Client: The target is an acyl carrier protein from Actinomycetes: MTDVYQQLVEILTTRFETEPDEIGPDVTFEELDLDSLFMVELALVLQKEFNVKIADEDATPRTTIGALAGVIEASLSRAA

The starting antibody Fv, numbered sequentially along each chain, is: VH: DVQLKQSGPGLVQPSQSLSITCTVSGFSLSSKSVHWVRQSPGKGLEWLGVIYSGGGTRYNAAFISRLTISKDNSKSQVFFKMNSLQANDTGIYYCGRLTGGGEDYYWGQGTSVTVSS VL: DIQMTQTTSSLSASLGDRVTISCRASQDIFNALNWYQQKPDGTVKLLIYYTSNLQSGVPSRFSGSGSGTDYSLTISNLEQEDIATYFCQQYFKYPRTFGGGTKLEIK

A model of the two together, with the target as the first chain:
Amino acid sequence: MTDVYQQLVEILTTRFETEPDEIGPDVTFEELDLDSLFMVELALVLQKEFNVKIADEDATPRTTIGALAGVIEASLSRAA
Amino acid sequence: DVQLKQSGPGLVQPSQSLSITCTVSGFSLSSKSVHWVRQSPGKGLEWLGVIYSGGGTRYNAAFISRLTISKDNSKSQVFFKMNSLQANDTGIYYCGRLTGGGEDYYWGQGTSVTVSS
Amino acid sequence: DIQMTQTTSSLSASLGDRVTISCRASQDIFNALNWYQQKPDGTVKLLIYYTSNLQSGVPSRFSGSGSGTDYSLTISNLEQEDIATYFCQQYFKYPRTFGGGTKLEIK
Repeated sequence: MTDVYQQLVEILTTRFETEPDEIGPDVTFEELDLDSLFMVELALVLQKEFNVKIADEDATPRTTIGALAGVIEASLSRAA
Repeated sequence: DVQLKQSGPGLVQPSQSLSITCTVSGFSLSSKSVHWVRQSPGKGLEWLGVIYSGGGTRYNAAFISRLTISKDNSKSQVFFKMNSLQANDTGIYYCGRLTGGGEDYYWGQGTSVTVSS
Repeated sequence: DIQMTQTTSSLSASLGDRVTISCRASQDIFNALNWYQQKPDGTVKLLIYYTSNLQSGVPSRFSGSGSGTDYSLTISNLEQEDIATYFCQQYFKYPRTFGGGTKLEIK
């Protein structure tokens, strides 16, 4: 996984207090009991931190943590 | 002083169920996940599944049809149940905290399980 | 599933030797790799996490390295207490998977 994935993990653990041992690229947010409100708040933080836009359908509780990092990576590549 | 203490039967007849209780101390089940791993002569160490702090579970696909992990946070107990045991399920079964990249790591003493043929 | 391969299943070495145990992943695991020691009595301890970080209380003669698919555990100045089986384990994806182990014996 890339620098974006590692930064996402750091945001989850430090700013959202997600348990580090439960995070993984193929883990969904809903597996961790994180709901739609959490995802809205997370998406706002990520859009600010990475200066990207994240579509609502790309940041849902059914999204894996790895897939969300991939969405951010794709946005950063388009802006380059 | 993190400890995971395991109980349960050591000898199981074929097609019967295995039940192991993992009693934890030194941490709360509401804040940490607990994993299950077994060690067998034929397959070495195998990860079986996890129960997350919030109660969600994930299972190894090879075991998902016959494995259930549950817990009671107030009793500090995690329950492991596996159905339809066969001879190749013989091994030592551990509950534990498996780090995902941090320093937290603790395994129970293991439960030796023999499935008589 | 990510397969973890330790091609050397047993290894003999002398006290004071430097020993390297290899572990290969079937795909890139981005350094998400742990090393465990299992003593003959069955006790399992974490030695190294995230490829190269030494667990608290583990002697500094243990070290880890690698990247991509290729990882190594090195034991310098081998001691009698190092008789054990050593396992790598990836935590990049579920299911978490382990190498087959390398049994270390002292001549």

Consultant: All structures and binding effects here are inferred by computation, not observed.

Client: Could HC Tyr52→Val with HC Gly55→Arg weaken the interaction?

Consultant: Yes, the prediction is much weaker binding. In CDR-H2, Tyr52 rests against target Glu22, Glu31 and Leu32, while Gly55 only grazes target Asp33. The variant cannot be placed reliably. Valine may be too small to replace the ring, though the arginine could also be responsible.

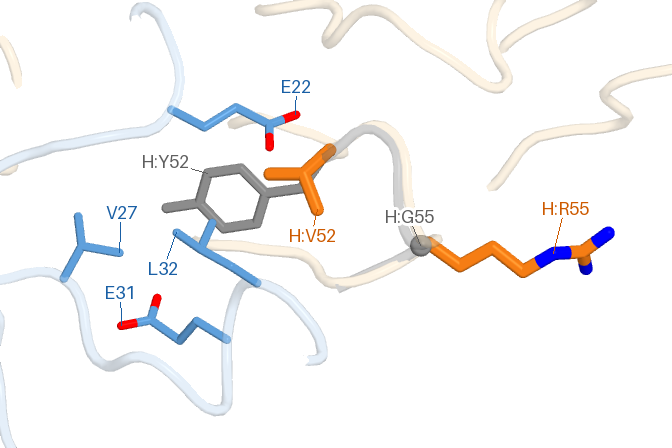
HC Tyr52→Val and Gly55→Arg overlaid on the earlier pose near target Glu22, Val27, Glu31 and Leu32, with old side chains gray, new ones orange and target residues blue. Here and below, any dashes link polar atoms that lie close in one sampled model; the discussion ignores those that don't recur across predictions.

Client: Is LC Ala32→Tyr a downgrade from the current lead?

Consultant: No, it is predicted to be a lateral move. This CDR-L1 alanine has no lasting contact, whereas tyrosine reaches target Tyr5. The pose shifts, and HC Ser33 and Arg97 engage target Asp21. These additions bring no clear benefit, so the starting design remains the lead.

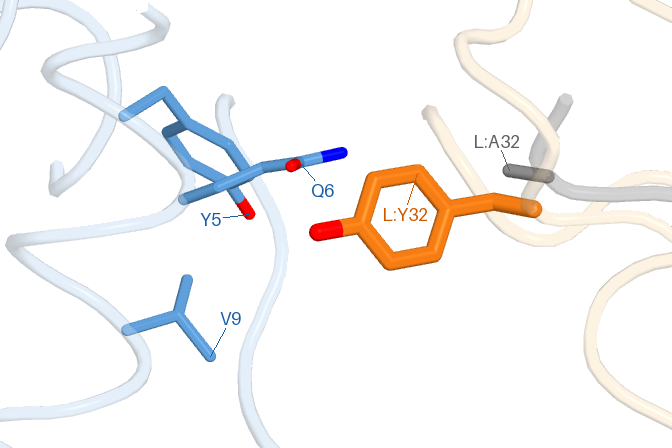
LC Ala32→Tyr with target Tyr5, Gln6 and Val9.

Client: Tell me what HC Arg58→Lys with LC Tyr94→His does to affinity.

Consultant: It sharply lowers predicted affinity. HC Arg58 forms salt bridges with target Asp26 and Glu31 and hydrogen-bonds to Asp26's backbone. LC Tyr94 bonds to Asp26 through its own backbone and touches target Val27. No dependable pose remains. Lysine keeps the charge but lacks arginine's branched bonding group, and histidine offers a smaller ring; either could matter.

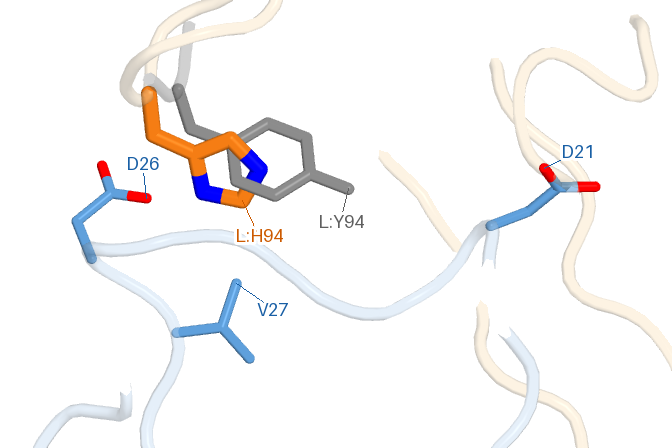
LC Tyr94→His overlaid on the earlier pose near target Asp21, Asp26 and Val27.

Client: How would HC Tyr52→Asn with HC Gly55→Lys change the interaction?

Consultant: It should weaken it greatly, leaving the pose uncertain. Small, polar asparagine probably cannot cover the surface the tyrosine did, and a positive charge near target Asp33 does not rescue the pair.

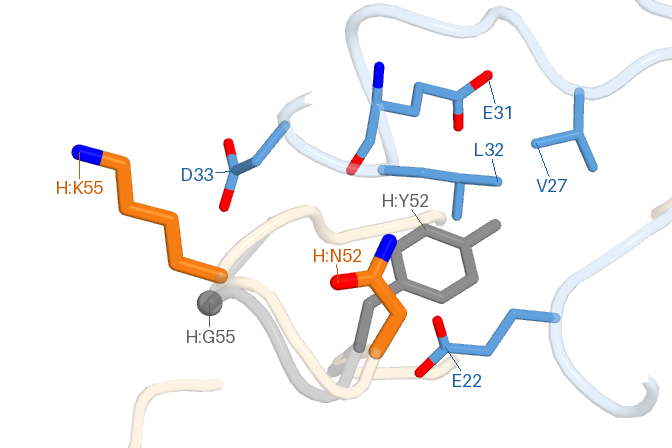
HC Tyr52→Asn and Gly55→Lys overlaid on the earlier pose near target Glu22, Val27, Glu31, Leu32 and Asp33.

Client: Can you help me understand how HC Tyr52→Leu with HC Gly55→Leu affects recognition?

Consultant: Predicted recognition suffers, though less severely, and again no pose is trustworthy. Hydrophobic character alone seems not to replace the ring. However, all these pairs also remove Gly55, whose flexibility the loop may need.

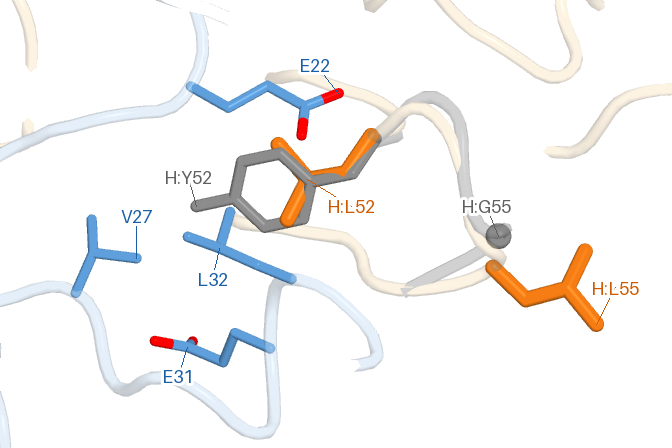
HC Tyr52→Leu and Gly55→Leu with target Glu22, Val27, Glu31 and Leu32.

Client: Could HC Ser53→Glu weaken binding?

Consultant: Yes, it likely weakens it a great deal. Ser53 hydrogen-bonds to target Glu22 through both side chain and backbone. The variant finds no convincing placement, plausibly because glutamate puts a negative charge beside another.

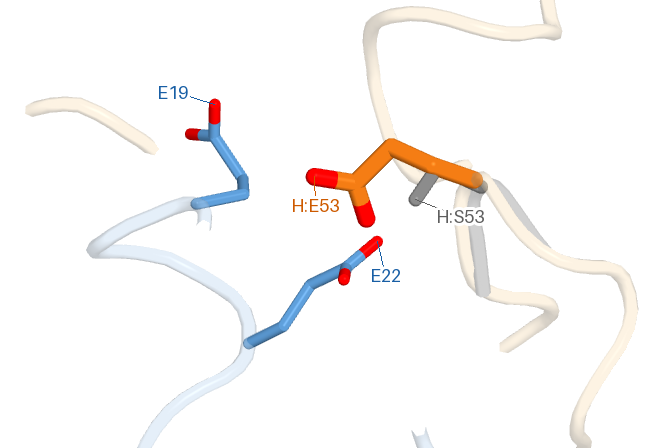
HC Ser53→Glu overlaid on the earlier pose near target Glu19 and Glu22.

Client: Should HC Lys32→Asn count as a downgrade?

Consultant: Yes, a predicted downgrade. This CDR-H1 lysine lies against target Glu19 and forms a salt bridge with it. With neutral asparagine the pose becomes doubtful, suggesting that the charge helps position this design.

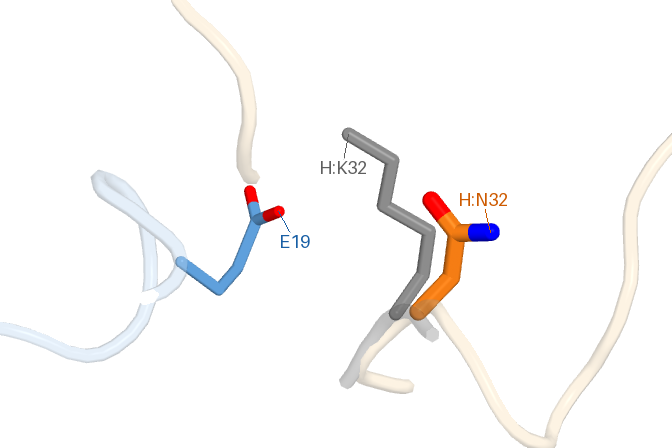
HC Lys32→Asn overlaid on the earlier pose near target Glu19.

Client: What does HC Tyr52→Trp do to affinity?

Consultant: It raises predicted affinity, and this variant becomes the current lead. Tryptophan keeps target Glu22 and Leu32 and, in this model, trades Glu31 for Val27. The pose shifts, letting HC Ser33 and His35 hydrogen-bond to target Asp21. The broader ring probably suits the hydrophobic patch amid these acids.

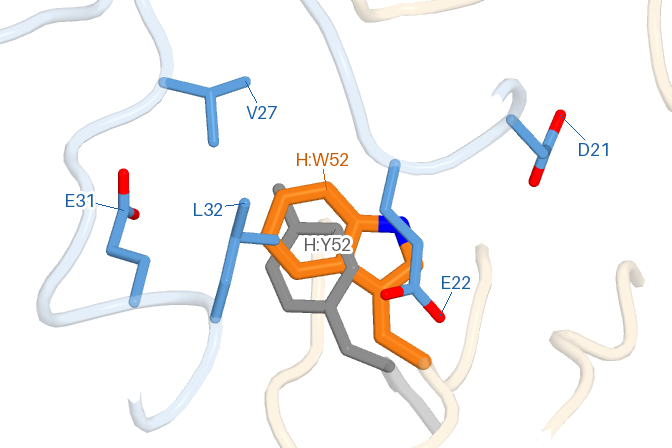
HC Tyr52→Trp with target Asp21, Glu22, Val27, Glu31 and Leu32.

Client: How would LC Ala32→Tyr change the interaction on this background?

Consultant: It is expected to strengthen it, so it joins the lead. Where alanine made no stable contact, tyrosine hydrogen-bonds to target Gln6, although LC Phe30 loses touch with target Thr2. The same mutation was neutral earlier, so its value may depend on the pose that HC Trp52 brings.

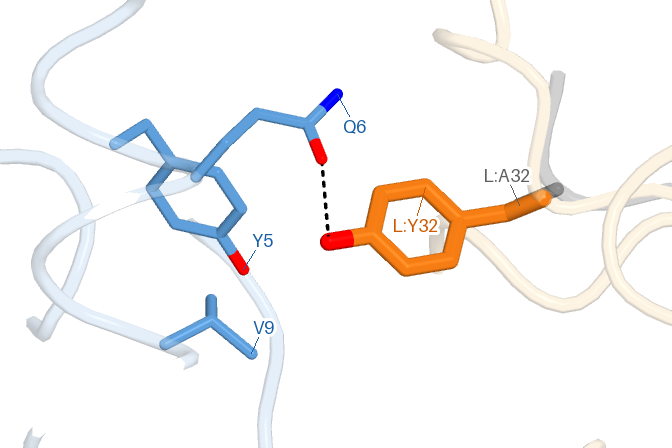
LC Ala32→Tyr with target Tyr5, Gln6 and Val9.

Client: I wonder how HC Trp52→Tyr with HC Arg58→Tyr affects recognition.

Consultant: Modelled recognition suffers badly, with no reliable pose. In the lead, Trp52 covers target Glu22, Val27, Glu31 and Leu32, and Arg58 pairs with Glu31. Tyr52 supported a pose in the starting design, which casts suspicion on losing the arginine's charge, but the mutations are not separated.

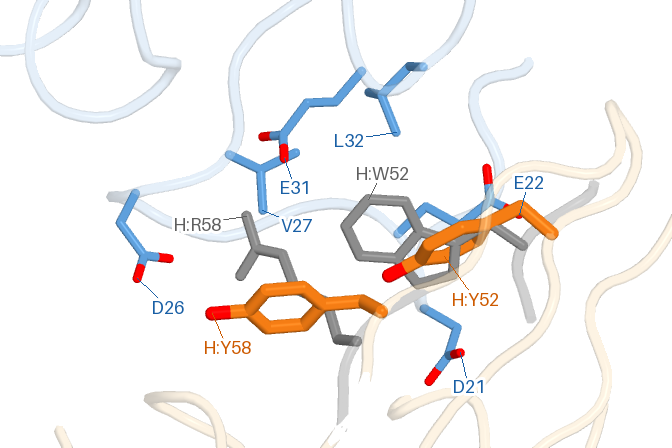
HC Trp52→Tyr and Arg58→Tyr overlaid on the earlier pose near target Glu22, Asp26, Val27, Glu31 and Leu32.

Client: Could HC His35→Asn with HC Gly101→Lys weaken the interaction?

Consultant: Unlikely; they should strengthen it, and both are kept. Asn35 preserves histidine's hydrogen bond to target Asp21 with less bulk. In CDR-H3, Lys101 reaches target Glu10 for a salt bridge where glycine had no regular partner. HC Ser33 gains hydrogen bonds to target Glu19 as HC Lys32 loses its bridge there, and HC Thr99 meets target Pro20. Either mutation could drive the gain.

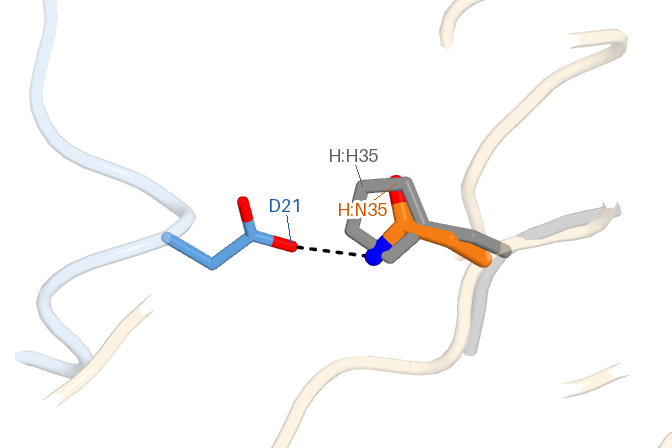
HC His35→Asn with target Asp21.

Client: Is HC Ser31→Asn with LC Tyr50→Leu a step down from the current lead?

Consultant: No, essentially a sideways move in the predictions, so neither is adopted. Serine and asparagine both just brush target Glu19. Leucine loses Tyr50's hydrogen bond to target Gln6, suggesting that this CDR-L2 contact is dispensable.

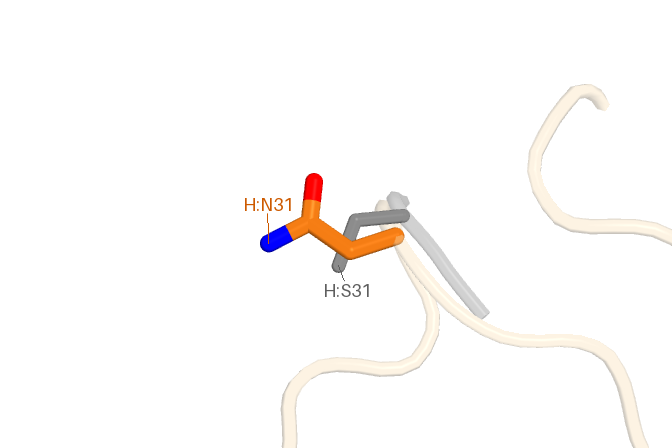
HC Ser31→Asn, with no target residue close enough to draw.

Client: Tell me what HC Ser53→Lys with LC Phe92→Tyr does to affinity.

Consultant: It raises computed affinity substantially, and both enter the lead. Lys53 replaces serine's hydrogen bonds to target Glu22 with a salt bridge and bonds to the backbone of target Glu17. In CDR-L3, Tyr92 retains target Pro25 and adds Tyr5. HC Trp52 gains a bond to the backbone of target Asp21, and LC Phe30 and Tyr32 settle against Gln6, while HC Thr99 and LC Arg96 release Asp21. Charge matching would fit the opposite result with glutamate at HC 53, but Tyr92 may share the credit.

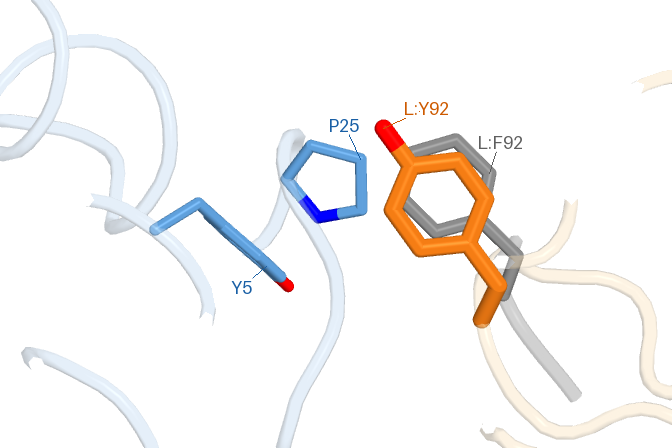
LC Phe92→Tyr with target Tyr5 and Pro25.

Client: How would LC Phe30→Tyr with LC Lys93→Ser change the interaction?

Consultant: It likely wouldn't, and the lead stands. Both rings touch target Thr2 and Gln6, with the same backbone hydrogen bond to Gln6. Serine meets target Pro25 as lysine did, so that charge seems unnecessary.

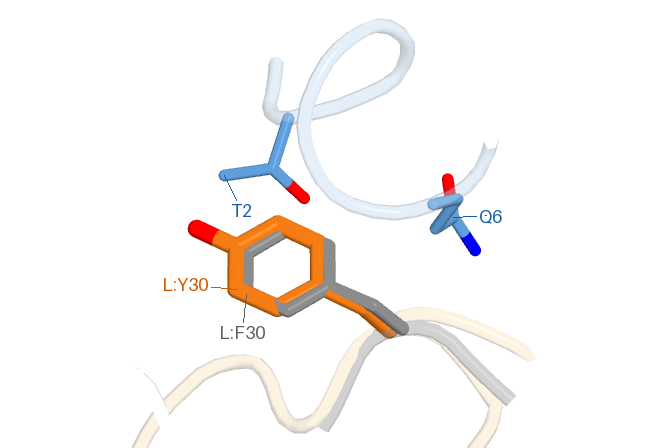
LC Phe30→Tyr, from the paired variant, with target Thr2 and Gln6.

Client: And how does LC Phe30→Tyr alone affect recognition?

Consultant: Predicted recognition looks essentially the same, so phenylalanine stays. The contacts with target Thr2 and Gln6 persist, and the added hydroxyl finds no evident partner.

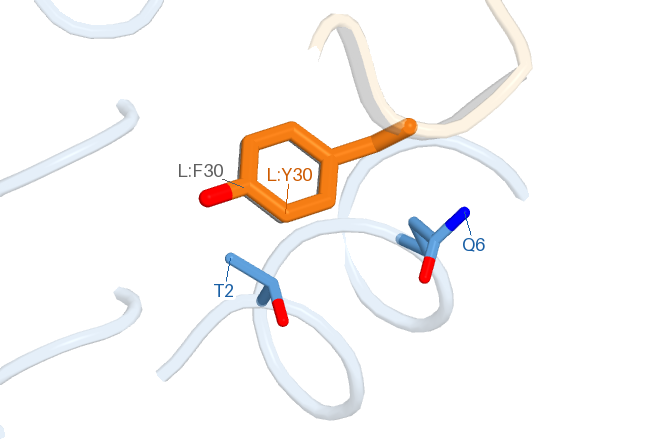
LC Phe30→Tyr with target Thr2 and Gln6.

Client: Which design comes out best?

Consultant: The one carrying HC His35→Asn, Tyr52→Trp, Ser53→Lys and Gly101→Lys, plus LC Ala32→Tyr and Phe92→Tyr. It is predicted to bind far better than the start, with a confidently modelled interface: VH: DVQLKQSGPGLVQPSQSLSITCTVSGFSLSSKSVNWVRQSPGKGLEWLGVIWKGGGTRYNAAFISRLTISKDNSKSQVFFKMNSLQANDTGIYYCGRLTGKGEDYYWGQGTSVTVSS VL: DIQMTQTTSSLSASLGDRVTISCRASQDIFNYLNWYQQKPDGTVKLLIYYTSNLQSGVPSRFSGSGSGTDYSLTISNLEQEDIATYFCQQYYKYPRTFGGGTKLEIK

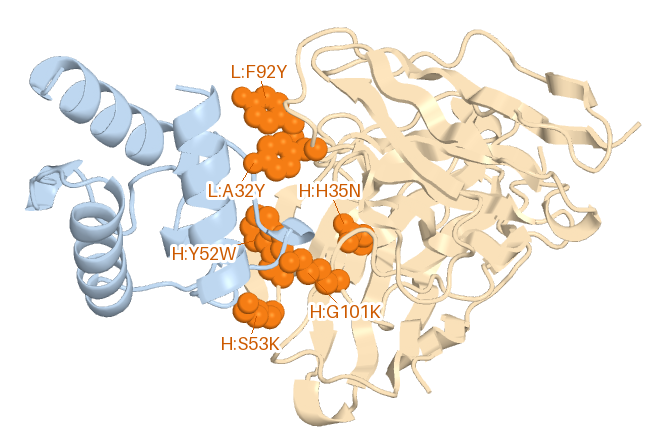
The final complex, with the target pale blue, the binder pale orange and the changed side chains as orange spheres.

Client: What does this target want from a binder?

Consultant: The predictions favor positive charges and hydrogen-bond donors facing its acids: HC Lys53 at target Glu22, HC Arg58 at Glu31, HC Arg97 and Ser33 at Glu19, and HC Asn35 at Asp21. HC Lys101 is less certain, since its salt bridge is not among the final model's main contacts.

They also favor aromatic rings: HC Trp52 over target Val27 and Leu32, LC Tyr32 against Tyr5, Gln6, Val9 and Ile23, LC Tyr92 at Tyr5 and Pro25, and LC Tyr94 at Val27. LC 30, 50 and 93 and HC 31 appear tolerant of the changes tried.

They argue against an acid at HC 53 and, at least in the starting design, losing the charge at HC 32. Smaller residues at HC 52, and replacements for HC Gly55, HC Arg58 or LC Tyr94, also look risky, though that evidence comes only from paired mutations.